# Swapping side chains on a nanobody

The target is the transposase-like Mu C-terminal domain-containing protein from Paenibacillus.

Target sequence: MSSYNSIGIATITSRGIKFNNLNYSCSRAISEQWYEHAQKYGETQIMVFYNITDLSKIWIRLVNSVYEIDEIEIADLMVREEISDLKLEKYFESIQKLKSLRNTKRKVESNE

Starting nanobody, numbered sequentially rather than by an antibody scheme: EVQLVESGGGLVQAGGSLRLSCVASGITFSRSQMAWYRQPPGNERDWVATIYEDYTFYADSVKGRFTVSRDNAKNTLYLQMNSLEPEDTATYYCWDQNNRIWGQGTLVTVSS

Folding the sequences together gives this model.
Amino acid sequence: MSSYNSIGIATITSRGIKFNNLNYSCSRAISEQWYEHAQKYGETQIMVFYNITDLSKIWIRLVNSVYEIDEIEIADLMVREEISDLKLEKYFESIQKLKSLRNTKRKVESNE
Amino acid sequence: EVQLVESGGGLVQAGGSLRLSCVASGITFSRSQMAWYRQPPGNERDWVATIYEDYTFYADSVKGRFTVSRDNAKNTLYLQMNSLEPEDTATYYCWDQNNRIWGQGTLVTVSS
């Protein structure tokens, strides 16, 4: 089961799926050319699910209209190099601290 | 084939109300993420409102005045527009995010 606890609205742009001033991407967005479409025809909004304590990924629920089956896409945070600014660096530092604490806790538990 | 057909537009005085409808065919409507956009004369298309299951989201400019809803038995998306202002004058389009399909639009003209 996914570990999301919140719902929001993101914007599909020519540079990614923008949510909370961060850009995300998933393979389905690339294969269906969502970003090219946004460049040519304008931005659209999409509902996303997320975890307020871990913004490294967001989830997008999509319906396959032919088979009427729900599909869940996980969009990951995009590479920072195209997003410069002190604000974003502070955000990434916080995420890395959280991931480091989780990894350290996991190592301690498995050694016992 | 997925088709979306909007209706309910027209000429209305400022302060008035209109209800727009969008009838969908060729999809399982209950699980689709649906939205309303509007394009003022000579301007870009702007997001208005999104509905997915029981979740609703609104642009700040329409919050408190517009209500998006749907009737899954009728495969119909609605936009109730109250307290209309001349700035609401636009062609209103319905959008199906899952199939990435636009309707043909319905014109709303709000006179002062």

Every structure and binding outcome here is computed, not measured.

## R to Y at position 31, F to L at position 57

Q: The binder's R31, in CDR1, forms a salt bridge with target D70 near target R61, while its F57, in CDR2, covers target I7, G8, I9 and M47. Should swapping in Y31 and L57 be avoided?

A: Yes, predicted binding drops sharply. No reliable complex emerges. Losing the salt bridge may matter, but neither swap is tested alone.

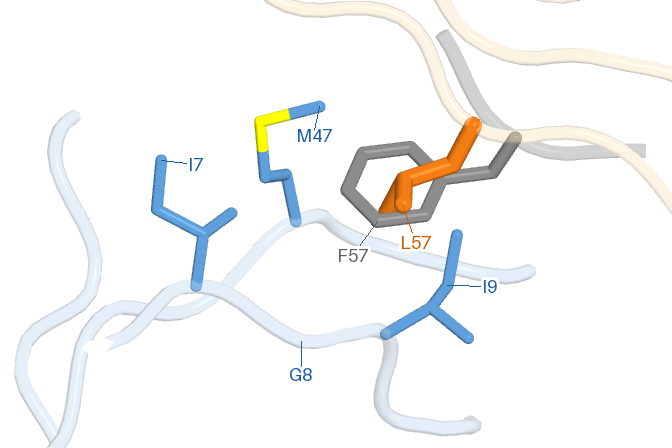
F to L at position 57, with the old side chain gray, the new one orange, and target I7, G8, I9 and M47 blue. These views use one predicted model apiece and draw its polar contacts as dashes; some don't hold up in repeat predictions, and the text doesn't count them.

## Q to M at position 97

Q: In CDR3, Q97 rests against target I46. Which direction does binding move with methionine there?

A: Steeply downward, in the prediction. The binder's placement becomes uncertain. Glutamine's polar tip may matter, though its contact doesn't show why.

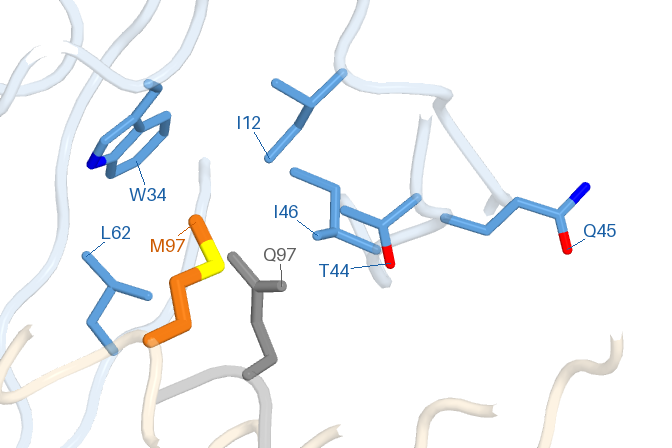
Q to M at position 97, with target W34, T44 and I46.

## T to Y at position 28, F to Y at position 57

Q: In CDR1, T28 hydrogen-bonds to target E68, while the binder's F57 lies over target I7, G8, I9 and M47. Does tyrosine at both positions weaken or strengthen the grip?

A: Neither, the modelled grip is essentially unchanged, and the starting design remains the running best. Y28 touches target V63 and E68 without the hydrogen bond. Y57 keeps the old contacts and bonds to the backbone of target I7. Gains and losses may cancel.

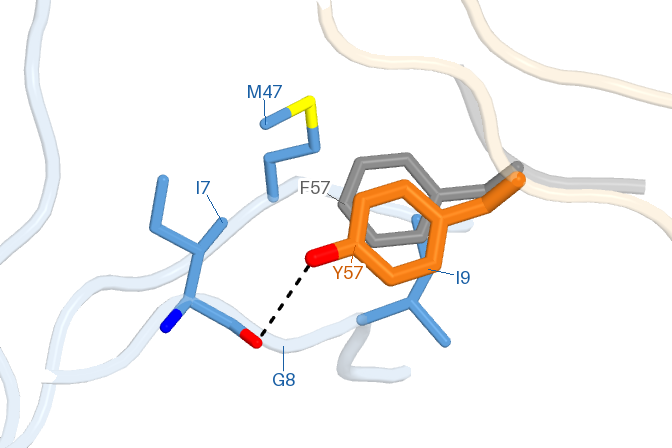
F to Y at position 57, with target I7, G8, I9 and M47.

## T to D at position 50, N to Y at position 99

Q: T50, in CDR2, touches target I9, and N99, in CDR3, grazes target S65. In which direction do D50 and Y99 push binding?

A: Downward, as computed, with no dependable binding position. A charge beside the target's greasy I9 could be costly, but so could tyrosine's bulk.

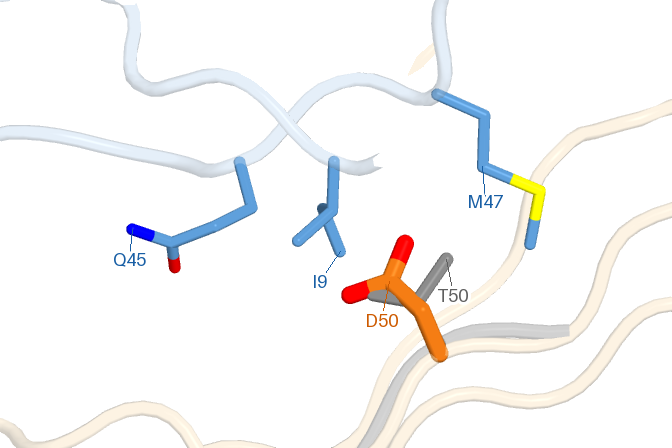
T to D at position 50, with target I9, Q45 and M47.

## Q to E at position 33

Q: Q33, in CDR1, hydrogen-bonds to the target backbone at Q45 and M47 and leans on I46 and M47. Should glutamate be avoided here?

A: Yes, predicted binding falls a long way, and the complex is uncertain. Glutamate has glutamine's shape, but it is charged and cannot donate a hydrogen bond, which probably suits this backbone poorly.

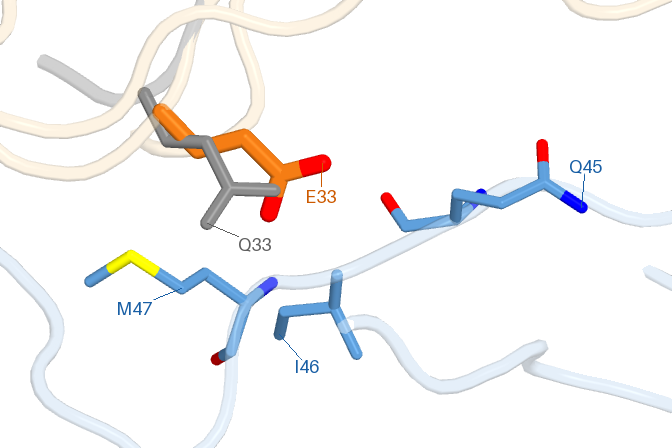
Q to E at position 33, laid onto the earlier pose, with target Q45, I46 and M47.

## I to L at position 27

Q: I27, in CDR1, has no consistent contact with the target. Which way does binding move with leucine?

A: Nowhere; the prediction stays about flat, and the swap is not kept. L27 finds no steady partner either, which likely explains the indifference, although the binder's R31 now touches target E68.

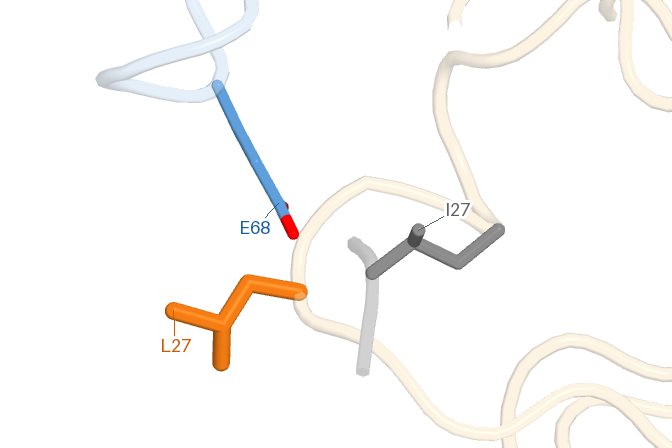
I to L at position 27, with target E68 and the old binder laid onto the new pose.

## Q to N at position 33

Q: The binder's Q33 reaches the backbone of target Q45 and M47. Does asparagine weaken or strengthen the grip?

A: It greatly weakens the predicted grip, leaving no trustworthy pose. The amide survives but sits one carbon closer in, so reach seems to matter as well as chemistry.

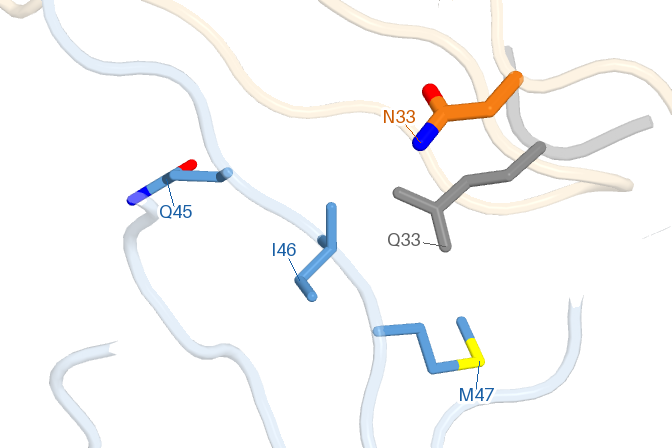
Q to N at position 33, with target Q45, I46 and M47.

## T to V at position 28

Q: The binder's T28 touches and hydrogen-bonds to target E68. Where does valine push binding?

A: Nowhere much; computed binding stays put, as does the running best. V28 still touches target E68, and the binder's R31 gains contact with target V63 and E68. Threonine's hydroxyl appears dispensable.

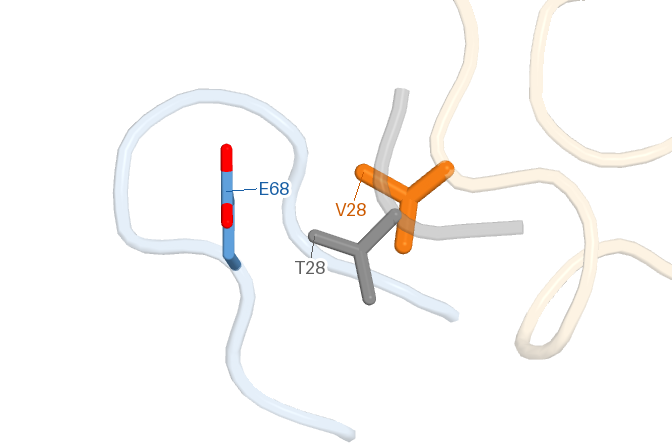
T to V at position 28, with target E68.

## Y to F at position 55, Q to I at position 97

Q: Y55, in CDR2, sits against target I7 and M47, and the binder's Q97 against target I46. Should pairing F55 with I97 be avoided?

A: Yes, expected binding plunges, and the binder cannot be placed reliably. The earlier methionine result casts suspicion on losing Q97, though F55 may contribute.

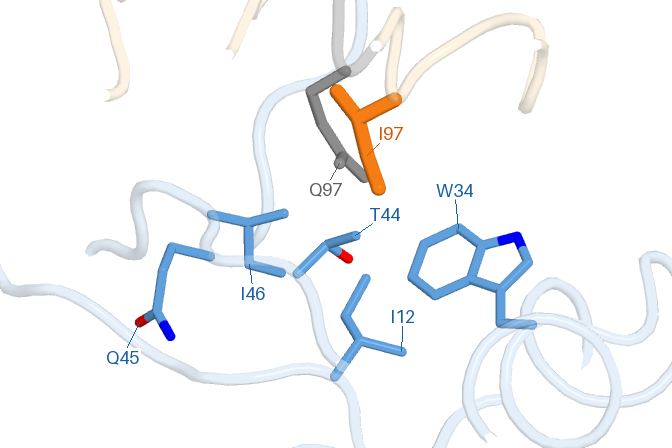
Q to I at position 97, with target W34, T44 and I46.

## T to I at position 28

Q: Which direction does binding move when isoleucine replaces the binder's T28, the hydrogen-bond partner of target E68?

A: Upward, in the prediction, and this candidate becomes the running best. I28 rests on target E68, the binder's R31 bonds to that residue's backbone, and its Y55 reaches target F49. Isoleucine is a little larger than valine and may seat the loop better.

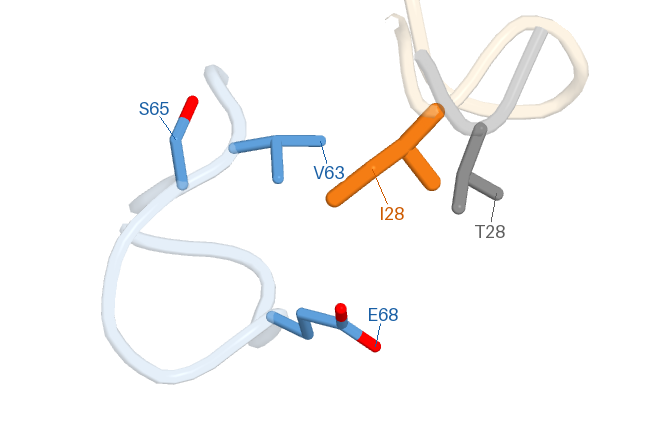
T to I at position 28, with target V63, S65 and E68 and the old binder laid onto the new pose.

## Y to L at position 55

Q: The binder's Y55 now touches target I7, M47 and F49. Does leucine loosen or tighten the grip?

A: It loosens the modelled grip. L55 keeps target I7 and meets V108 but leaves M47 and F49, while the binder's F57 loses target G8. Being hydrophobic is apparently not enough without the shape to cover this patch.

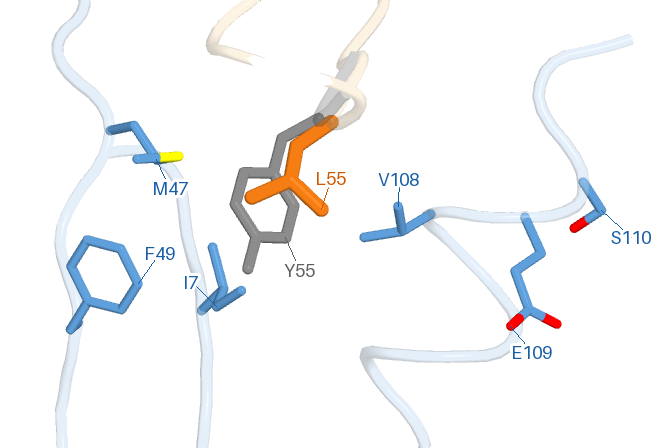
Y to L at position 55, with target I7, M47, F49 and V108.

## R to N at position 31

Q: The binder's R31 touches target V63, bonds to the backbone of E68 and pairs with D70. In which direction does asparagine push binding?

A: Downward, as predicted. N31 retains only target V63, probably because a short, neutral side chain offers neither arginine's reach nor its charge.

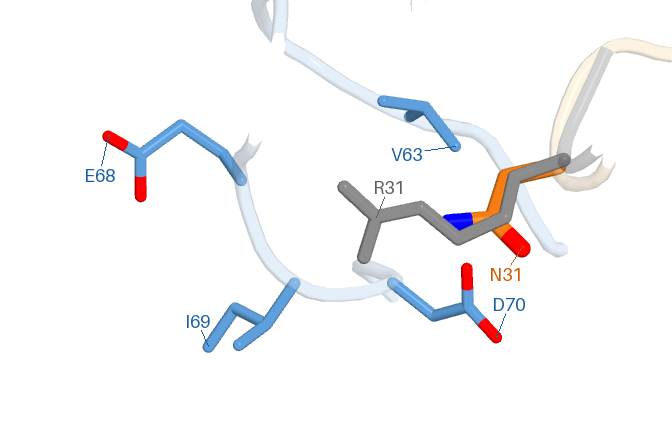
R to N at position 31, with target V63, E68 and D70.

## W to F at position 95, N to D at position 98

Q: In CDR3, W95 lies against target T44, while N98 touches target V63 and bonds to its backbone. Should F95 with D98 be avoided?

A: Yes, computed binding drops. Both residues keep their neighbors, but the backbone bond disappears, plausibly because aspartate cannot donate it. The binder's Y55 also loses target M47 and F49, and its R100 loses target W34. Either swap could be responsible.

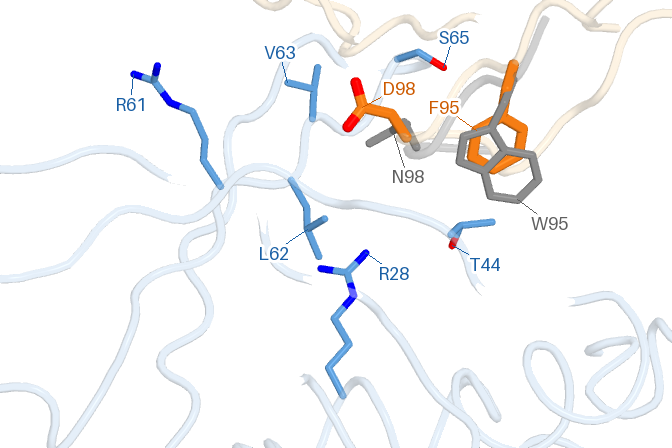
W to F at position 95 and N to D at position 98, with target R28, T44, V63 and S65.

## R to K at position 100

Q: R100, in CDR3, leans on target W34. Which way does binding move with lysine?

A: Far downward, in the model. K100 only brushes target W34, the binder shifts, and its N98 loses the backbone bond to target V63. The charge is unchanged, so arginine's broad, flat tip may be what suits the tryptophan ring.

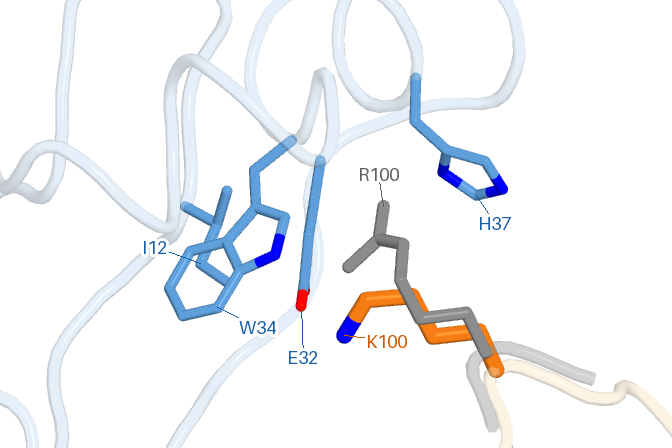
R to K at position 100, with target E32, W34 and H37.

## R to Y at position 31, Q to L at position 33

Q: The binder's R31 engages target V63, E68 and D70, while its Q33 touches target I46 and M47 and bonds to the latter's backbone. Do Y31 and L33 weaken or strengthen the grip?

A: They severely weaken the predicted grip, and no convincing complex forms. Tyrosine cannot supply the salt bridge, nor leucine the hydrogen bond, so both may contribute.

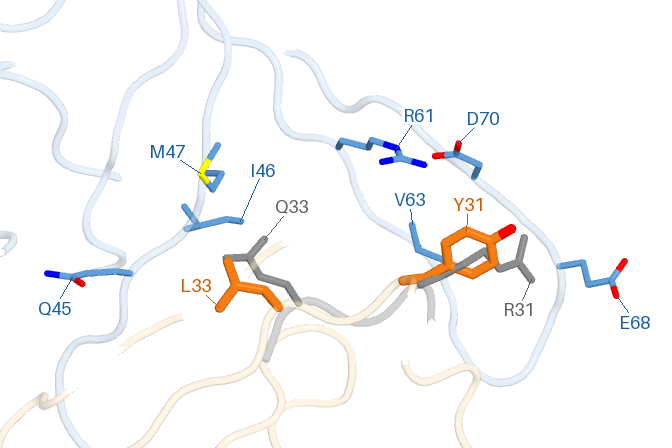
R to Y at position 31 and Q to L at position 33, with target I46, M47, E68 and D70.

## Y to I at position 55, F to L at position 57

Q: The binder's Y55 covers target I7, M47 and F49, and its F57 covers target I7, G8, I9 and M47. Where do I55 and L57 push binding?

A: Upward, as computed, and both join I28 in the running best. I55 keeps tyrosine's partners, as leucine there did not, while L57 holds target I9 and M47. The binder's T50 trades target I9 for M47, and its N98 gains hydrogen bonds to target R28. The smaller pair may let the binder settle more snugly, but neither swap earns the credit alone.

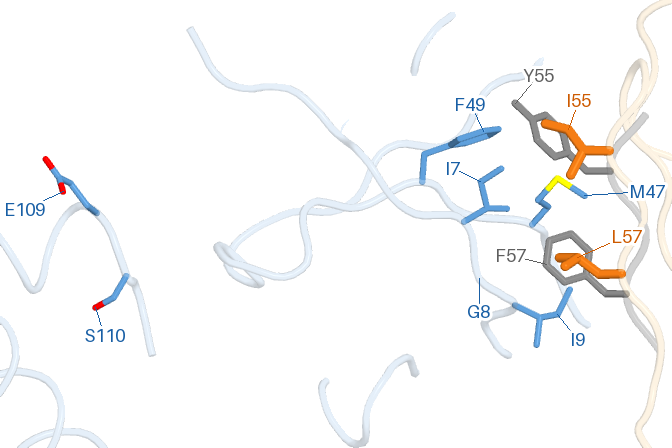
Y to I at position 55 and F to L at position 57, with target I7, I9, M47 and F49.

## L to R at position 57

Q: The binder's L57 touches target I9 and M47. Should arginine be avoided here?

A: No, it boosts predicted binding and is kept. R57 holds those contacts and adds target I7, perhaps by laying its long hydrocarbon stem across the patch. The binder's N99 gains a hydrogen bond to target S65, while its Y37 loses one to the side chain of target Q45.

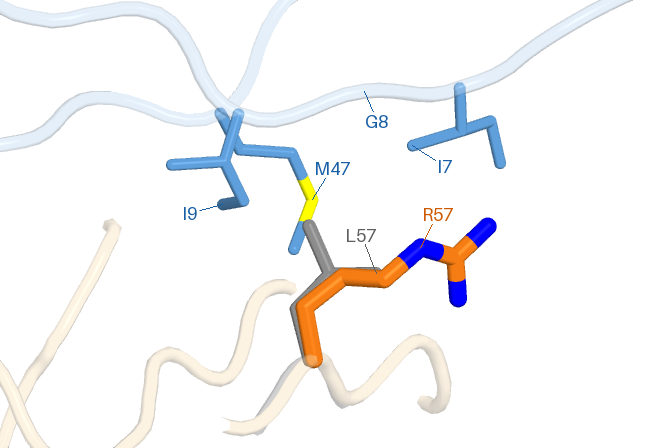
L to R at position 57, with target I7, G8, I9 and M47.

## What this target wants

The overall best carries T to I at position 28, Y to I at position 55 and F to R at position 57. Its modelled interface is confident, and it is predicted to bind far better than the start.

Final sequence: EVQLVESGGGLVQAGGSLRLSCVASGIIFSRSQMAWYRQPPGNERDWVATIYEDITRYADSVKGRFTVSRDNAKNTLYLQMNSLEPEDTATYYCWDQNNRIWGQGTLVTVSS

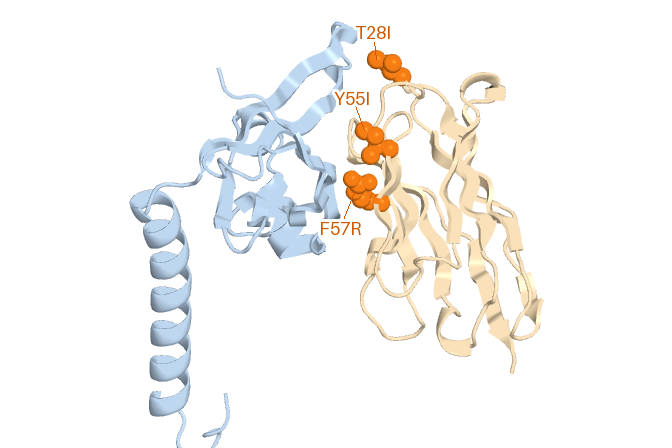
The whole final complex, with the target pale blue, the binder pale orange and the changed side chains as orange spheres.

The predictions favor keeping the binder's R31 for its charge and reach toward target D70, Q33 for its full-length amide at the backbone of target M47, Q97 beside target I46, and R100 against target W34. Binder W95 and N98 also look worth keeping, though they are only tested together. Framework residues Y37, W47 and W102 touch the target but go untested.

The predicted gains come where side chains offer nonpolar surface that fits: isoleucine at binder position 28, beside target V63 and E68, and isoleucine at 55 with arginine at 57, over target I7, I9, M47 and F49.

The predictions disfavor leucine at binder position 55, hydrophobic replacements at 97 and, less certainly, an acid at 50. They also warn against trusting conservative swaps: Q to E or N at position 33 and R to K at position 100 all carry large computed penalties.